The target is a bacterial GrpB family protein.

Target sequence: MAPPAASSTGDAPIEVVDYQPGWPALFEAERQRLQEVLAPWLAGPVEHIGSTAVPGLPAKPIIDIMAPVHSLAGSTEAIAALGTLDYLHYPYKPQQMHWFCKPSPAHRTHHLHLVPMGSALWQQRLAFRDALRGSAGLTARYAALKRQLALQYRHDREGYTEAKGPFIAEVLALPGPGKPA

Starting minibinder sequence: QSRAERVIDFFIEYIIENADRMSPEEIQEAMEEFERMMEELSPEDRERVQRRIDRYIDRHFFDDDDDDSYSSGKR

Predicted starting complex, target first:
């Protein structure tokens, strides 16, 4: 499930797996726990995001979750509360989100993103997911791209991520799914 | 070694790489120390350290659908 620990020679290999039909159920179980714990700070629904939220899309087998909050400053007490669900907080892009991995950096099964509702990050994460959910053609293109890049950049995570950028930007520029949830 | 580099090393080598050997209380204490170290830096050095931390996490914790086109624009 989690990628191997960082090696002494380059990045850990890029490993995407075929879509697993069980991923929505894993998200739903975690969503229920998160909504209970985060209730005082939530500004909207807890969302399944990322590739595991798109049926048919190969992905790294980590459940990515976005929980909208009213503000980052107003949700700092949520950080301690999330420890009861084994989430560890790290200062990744702290001006945009509170970011967590579960159960540890070395053995990740979930990533959690507390983001301000209505923020650019919130809009982009939903727009990208929704565009792929609404288009088998875009999903197939992204699947093919990820498999190609995972081979080409097997030990170069930064290169893999940068090479996906033009596709992500193309999808976000398309008309249609621009309304936040 | 500069103060900024000590903060980066403390985060990466002590907190991240030892997380599995630390209790939740030890991690919390280490994060509090990290925050104190960040507060002692100039705003310019805090921003530089933060970019290094973000890049380390991008590289080693790999978030398949993170908005890397947005973060790439800051490189």
């Amino acid at each position: 499930m989690a990628p191997p620990a960082a090696s002494s020679t380059g990045d850990a290999p890029i490993e995407v797996v075929d879509y697993q039909p069980g991923w929505p159920a894993l998200f739903e179980a975690e969503r229920q726990r998160l909504q209970e714990v985060l209730a005082p700070w939530l500004a909207g629904p807890v969302e399944h995001i990322g590739s595991t939220a798109v049926p048919g899309l190969p992905a790294k087998p980590i459940i990515d979750i976005m929980a909208p909050v009213h503000s980052l400053a107003g949700s700092t007490e949520a950080i301690a509360a999330l420890g009861t669900l084994d989430y560890l907080h790290y200062p990744y892009k702290p001006q945009q989100m509170h970011w967590f991995c579960k159960p540890s950096p070395a053995h990740r099964t979930h990533h959690l993103h507390l983001v301000p509702m209505g923020s650019a990050l919130w809009q982009q994460r939903l727009a990208f997911r929704d565009a792929l959910r609404g288009s088998a053609g875009l999903t197939a293109r992204y699947a093919a791209l990820k498999r190609q890049l995972a081979l080409q950049y097997r030990h170069d995570r930064e290169g893999y991520t940068e090479a996906k950028g033009p596709f992500i930007a193309e999808v976000l520029a398309l008309p249609g799914p621009g309304k936040p949830a | 070694q500069s103060r900024a580099e000590r903060v980066i090393d403390f985060f990466i080598e002590y907190i991240i790489e030892n997380a599995d050997r630390m209790s939740p209380e030890e991690i919390q204490e280490a994060m509090e120390e990290f925050e104190r170290m960040m507060e002692e830096l100039s705003p310019e050095d805090r921003e530089r350290v933060q970019r290094r931390i973000d890049r380390y996490i991008d590289r080693h914790f790999f978030d398949d659908d993170d908005d890397d086109s947005y973060s790439s624009g800051k490189r």

All structures and binding effects described here are computed predictions, not measurements.

The first mutant carries F11L/D54I. Binder Phe11 rests on target Tyr90 and Pro91, while Asp54 lies against target Tyr92 and Lys93 and hydrogen-bonds to the Lys93 backbone. The mutant's predicted grip is far looser than the starting design's. Leu11 reaches only Pro91, and Ile54 cannot form the hydrogen bond. Either loss could be responsible, and both swaps are dropped.

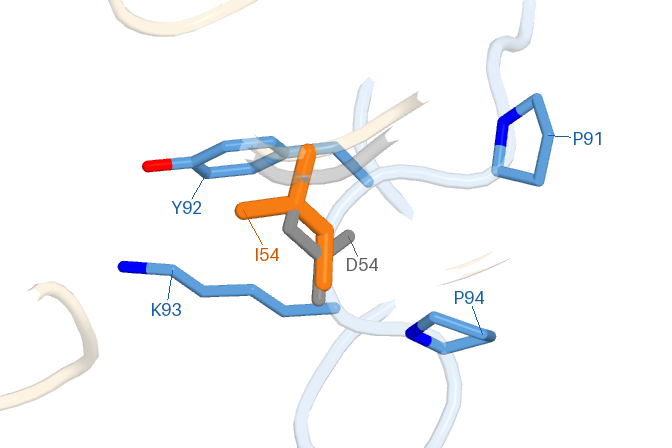
D54I beside target Tyr92 and Lys93, with the old side chain gray, the new one orange and target residues blue. Here and below, any dashes link polar atoms that lie close in one sampled model; a bond that most other predictions lack is treated as absent in the text.

D54E/F62L lengthens binder Asp54 and replaces loop residue Phe62, whose backbone bonds to target Lys60. The model suggests much lower affinity, so the starting design stands. Glu54 keeps the aspartate's contacts and Leu62 meets target Tyr92 and Trp99, while binder Met31 leaves target Pro91. These contacts do not readily explain so large a drop.

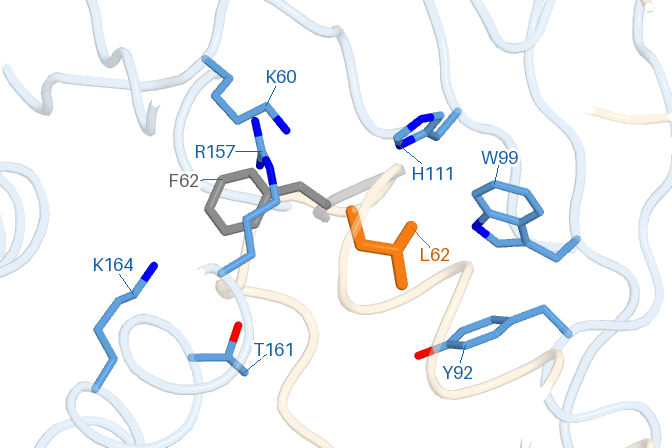
F62L with target Lys60, Tyr92 and Trp99.

R59K/F61A alters the binder's third helix, where Arg59 forms a salt bridge with target Asp11 and Phe61 nestles against target Trp99, Pro105 and Arg108. Predicted binding is weaker than for the best design so far, and the pair is discarded. The binder shifts, the bridge disappears, and Ala61 trades that packing for target Arg157, though its backbone still bonds to Arg108. Losing either the ring or the bridge may be costly.

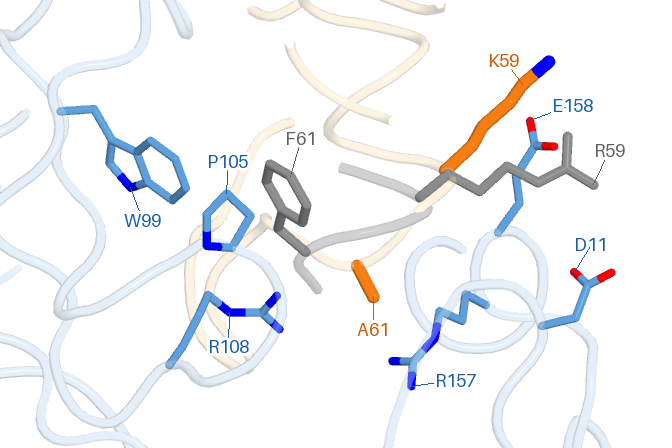
R59K/F61A with target Asp11, Trp99, Pro105 and Arg108.

F61V/S71K replaces the same ring along with binder Ser71, a loop residue with no stable partner. The computed change in binding is a decrease, and neither swap is kept. Val61 retains the ring's partners, but binder Ala19 loses target Pro105. A short, branched side chain may fill this site less well.

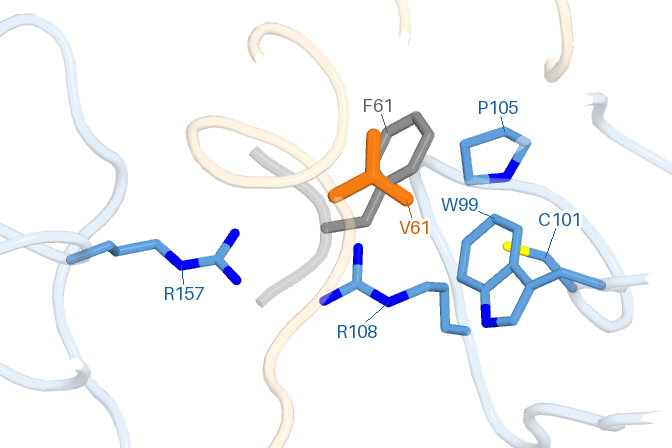
F61V among target Trp99, Pro105 and Arg108.

F34K/D65W changes second-helix Phe34, which touches target Pro91, and loop Asp65, which hydrogen-bonds to target Ser51 and Tyr142. The modelled grip is about as tight as before, so the starting design stays. In a shifted pose, Lys34 only grazes Pro91, while Trp65 covers target Ile49, Gly50, His113 and Arg125. The new packing may offset the losses.

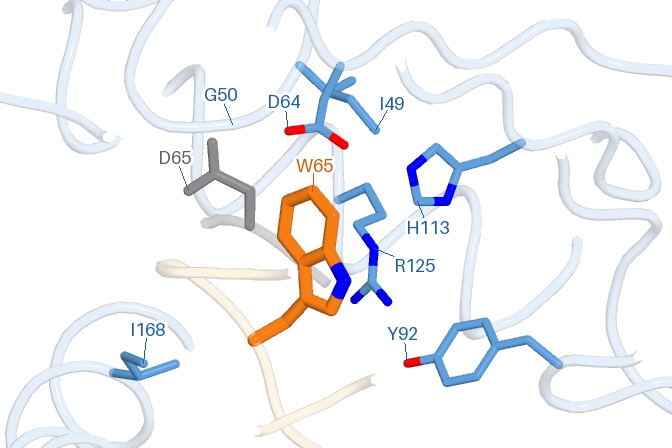
D65W near target Ile49, His113 and Arg125, with the old binder overlaid on the new pose.

D58N/D68N neutralizes third-helix Asp58, which hydrogen-bonds to target Tyr92, and loop Asp68, which has no lasting contact. The model leaves affinity roughly where it was, and the swaps are set aside. Asn58 keeps the bond and Asn68 skims target Lys93 and Thr161, suggesting that neither charge is essential.

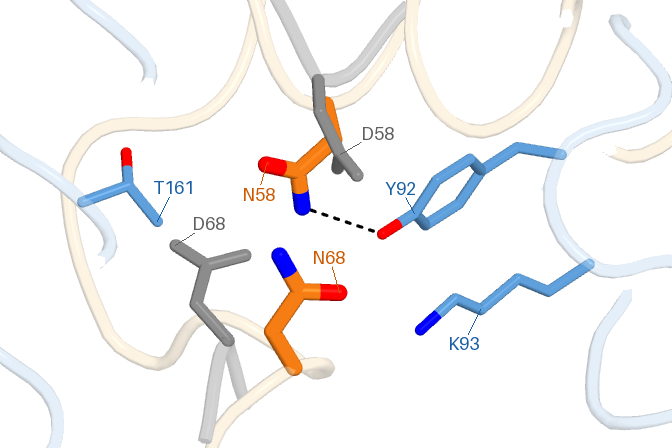
D58N/D68N with target Tyr92, Lys93 and Thr161.

D20Y/R75L replaces first-helix Asp20, hydrogen-bonded to target Ser104, and the binder's terminal Arg75, which brushes target Glu162. Predicted binding is comparable to that of the best design so far, which stays. Tyr20 finds no stable partner and Leu75 scarcely reaches target Ala169, so the Ser104 bond appears dispensable.

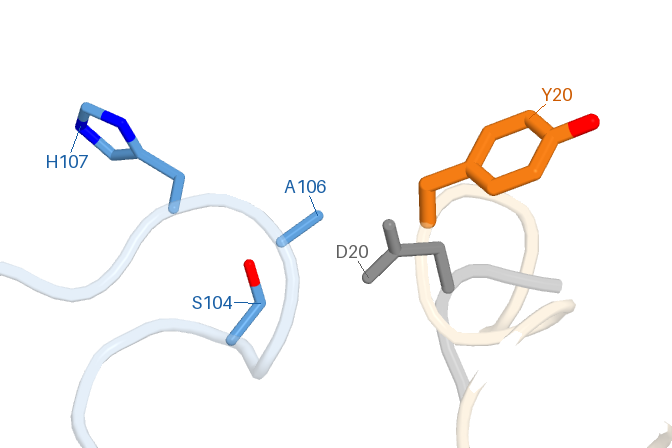
D20Y near target Ser104, Ala106 and His107.

P24R/F61L changes second-helix Pro24, which makes no regular contact, and binder Phe61 at target Trp99, Pro105 and Arg108. Computed binding increases, and both swaps are carried forward. Arg24 forms a salt bridge with target Asp86, bonds to the backbones of Asp86 and Tyr87, and leans on Leu88. Binder Leu61 keeps Pro105 and Arg108. The arginine plausibly adds an anchor while leucine preserves enough packing, but neither swap is tested alone.

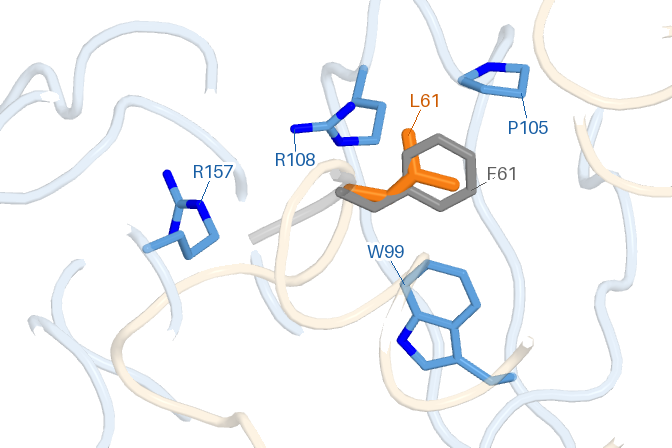
F61L among target Trp99, Pro105 and Arg108.

I57M/F62A alters third-helix Ile57, which sits on target Tyr92 and Trp99, and binder Phe62, now touching target Tyr92 as well as Lys60. The predicted grip is tighter, making this the best design so far. Met57 adds target Tyr90, and Ala62 fits against Tyr92 and Trp99. A flexible methionine and a small neighbor may together suit this aromatic surface better.

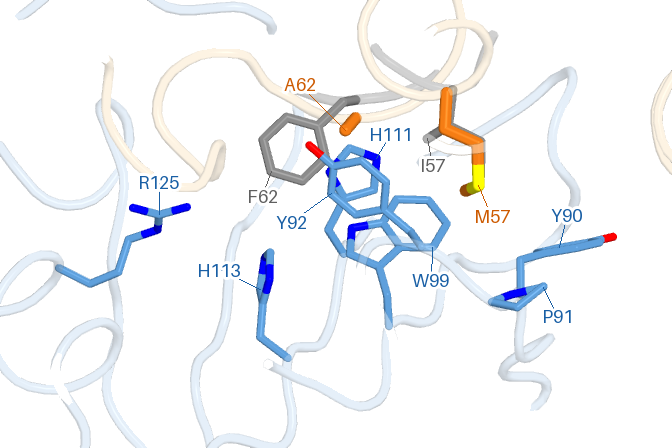
I57M/F62A with target Tyr90, Tyr92 and Trp99.

D54N/G73E changes binder Asp54, still bonded to the target Lys93 backbone, and the unengaged tail residue Gly73. The model suggests little change in affinity, and the pair is not adopted. Asn54 preserves the bond and Glu73 stays free. Given the isoleucine and glutamate mutants, size and hydrogen bonding may matter more than charge at position 54.

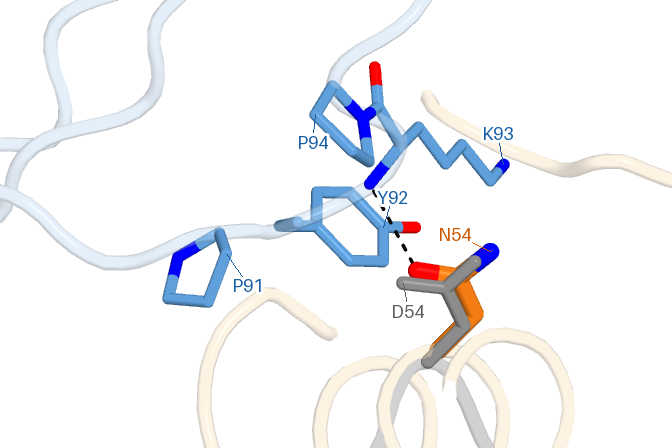
D54N beside target Lys93 and Pro94.

Q50I/L61T changes two third-helix residues. Gln50 bonds to the target Pro91 backbone and touches Pro94, while Leu61 contacts target Pro105 and Arg108, its backbone bonding to Arg108 and His111. Against the best design so far, predicted binding is far weaker, and both swaps are dropped. The binder moves and these hydrogen bonds vanish, leaving Ile50 on Pro94 and Thr61 on Arg108. Either weakened site could account for the decline.

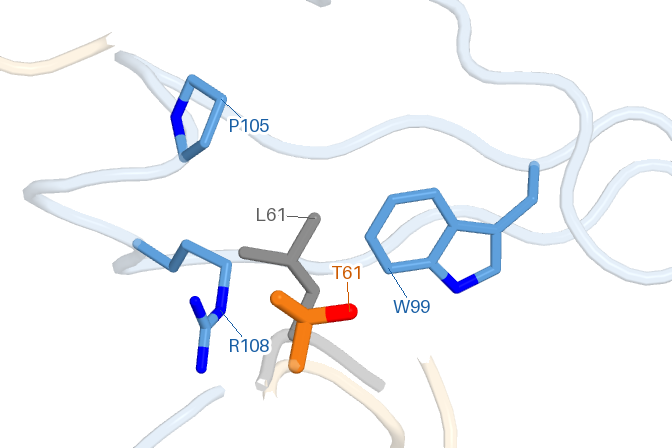
L61T with target Trp99, Pro105 and Arg108.

Q50R/D65P replaces the same glutamine and binder Asp65, which now pairs with target Lys146 and Lys164. The computed effect is a decrease in binding, so neither is kept. Arg50 retains the glutamine's contacts, while Pro65 moves to target Asp64, His113 and Arg125. The lost salt bridges, proline's rigidity or the added charge at position 50 may contribute.

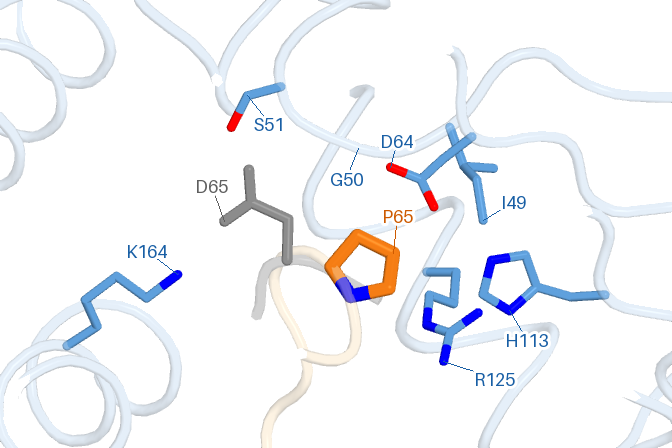
D65P near target Asp64, His113, Arg125 and Lys164.

D63G/S69G removes two binder loop side chains: Asp63 grazes target Lys60, and Ser69 hydrogen-bonds to target Gln124. The predicted grip is essentially unaltered, and the swaps are left out. The Gly63 backbone bonds to target Thr161, which Gly69 just reaches. One polar contact may substitute for another.

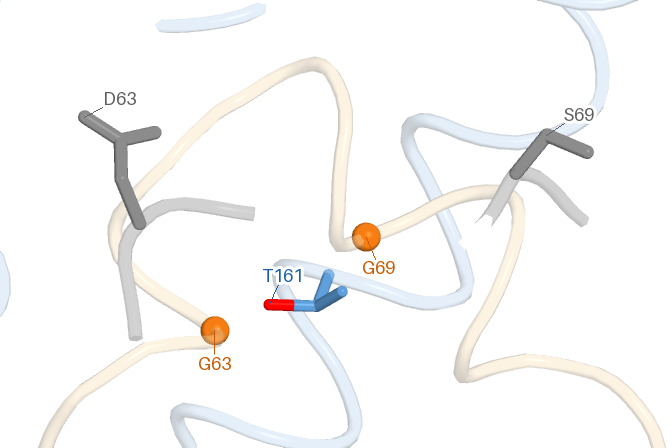
D63G/S69G near target Thr161, with the old binder overlaid on the new pose.

D20E/D64P changes binder Asp20, bonded to target Ser104, and binder Asp64, which touches target Tyr160 and pairs with Lys164. Modelled affinity stays about level, so the best design so far stands. Glu20 meets target Ala106, while Pro64 rests on target Lys60 and Tyr160 and bonds to Lys164 through its backbone, perhaps compensating for the salt bridge.

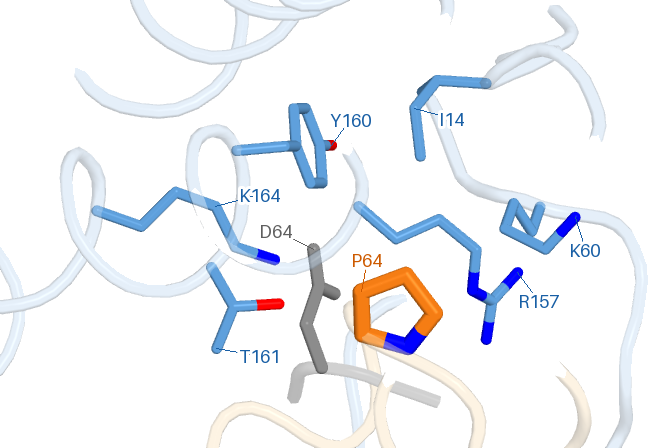
D64P with target Lys60, Tyr160 and Lys164.

D63N/D65V neutralizes binder Asp63, near target Lys60, and binder Asp65, the partner of target Lys146 and Lys164. Predicted binding roughly matches the best design so far, which is retained. Asn63 hydrogen-bonds to Lys60, and Val65 settles against target Asp64, His113 and Arg125. The salt bridges at position 65 therefore seem replaceable.

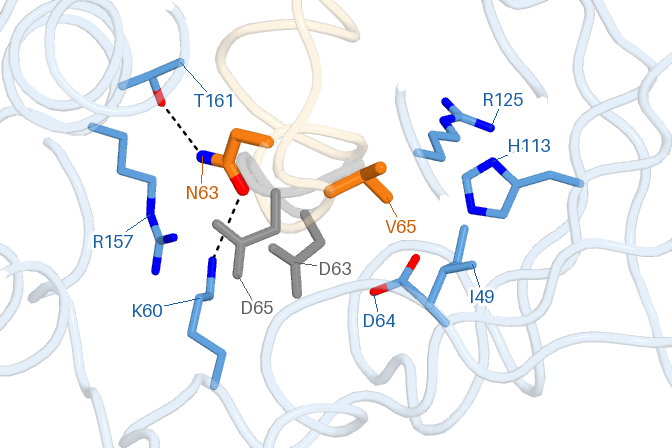
D63N/D65V with target Lys60, Asp64, His113 and Arg125.

F11N/D65E replaces the binder ring lying on target Tyr90 and Pro91 and lengthens the lysine-paired Asp65. Computed binding decreases, and the mutant is discarded. Asn11 has no stable contact, whereas Glu65 keeps the bridge to target Lys146 and adds hydrogen bonds. The missing ring is the likelier cause, consistent with the Leu11 mutant, although neither isolates it.

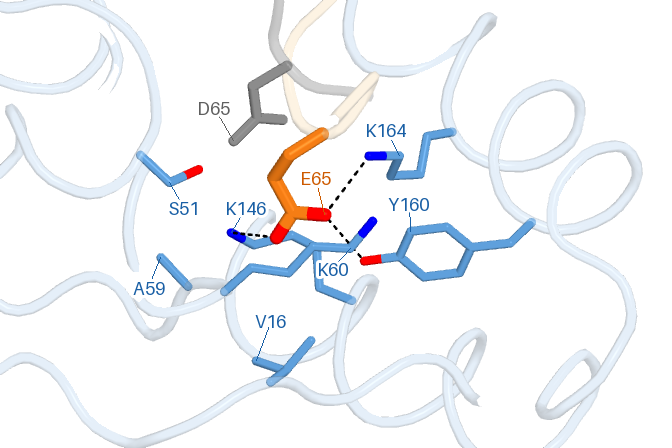
D65E with target Lys146, Tyr160 and Lys164.

R55L/D67E changes third-helix Arg55, paired with target Glu158, and loop Asp67, whose backbone bonds to target Arg125. The predicted grip is much the same, and neither swap is adopted. Leu55 disengages and Glu67 only brushes target Thr161. A new bridge from binder Asp66 to Arg125 may make up the difference.

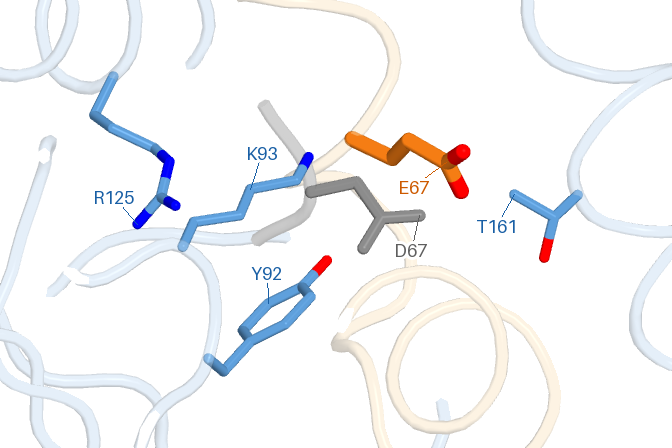
D67E near target Arg125 and Thr161.

The best design overall carries P24R/I57M/F61L/F62A. It has a confidently modelled interface and is predicted to bind more strongly than the starting design.

Final sequence: QSRAERVIDFFIEYIIENADRMSREEIQEAMEEFERMMEELSPEDRERVQRRIDRYMDRHLADDDDDDSYSSGKR

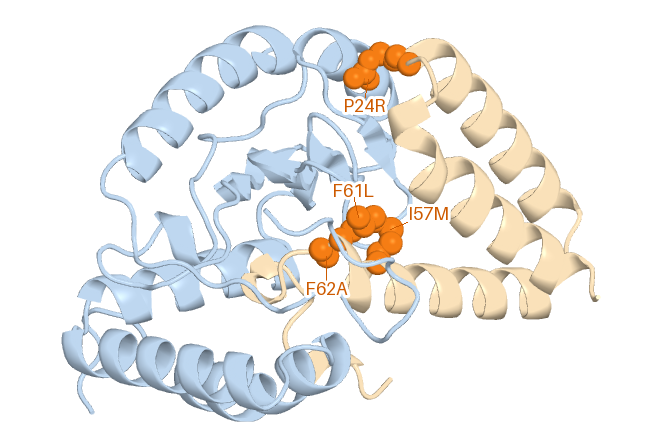
The final complex, with the target pale blue, the binder pale orange and the P24R/I57M/F61L/F62A side chains as orange spheres.

The predictions favor hydrophobic coverage of target Tyr90, Pro91, Tyr92 and Trp99, with an aromatic ring at binder position 11, methionine at 57 and a small alanine at 62. Leucine at 61 suits target Pro105 and Arg108. Around this core, they favor binder Arg24 at target Asp86, binder Gln50 at the target Pro91 backbone, and aspartate or asparagine at 54 for the target Lys93 backbone. Because the swaps come in pairs, these individual preferences remain inferences.

Weaker predicted binding accompanies leucine or asparagine at 11, isoleucine or arginine at 50, isoleucine or glutamate at 54, and alanine, valine or threonine at 61, so these are best avoided. The binder's acidic loop often finds alternative partners, but no mutant that alters its aspartates improves predicted binding.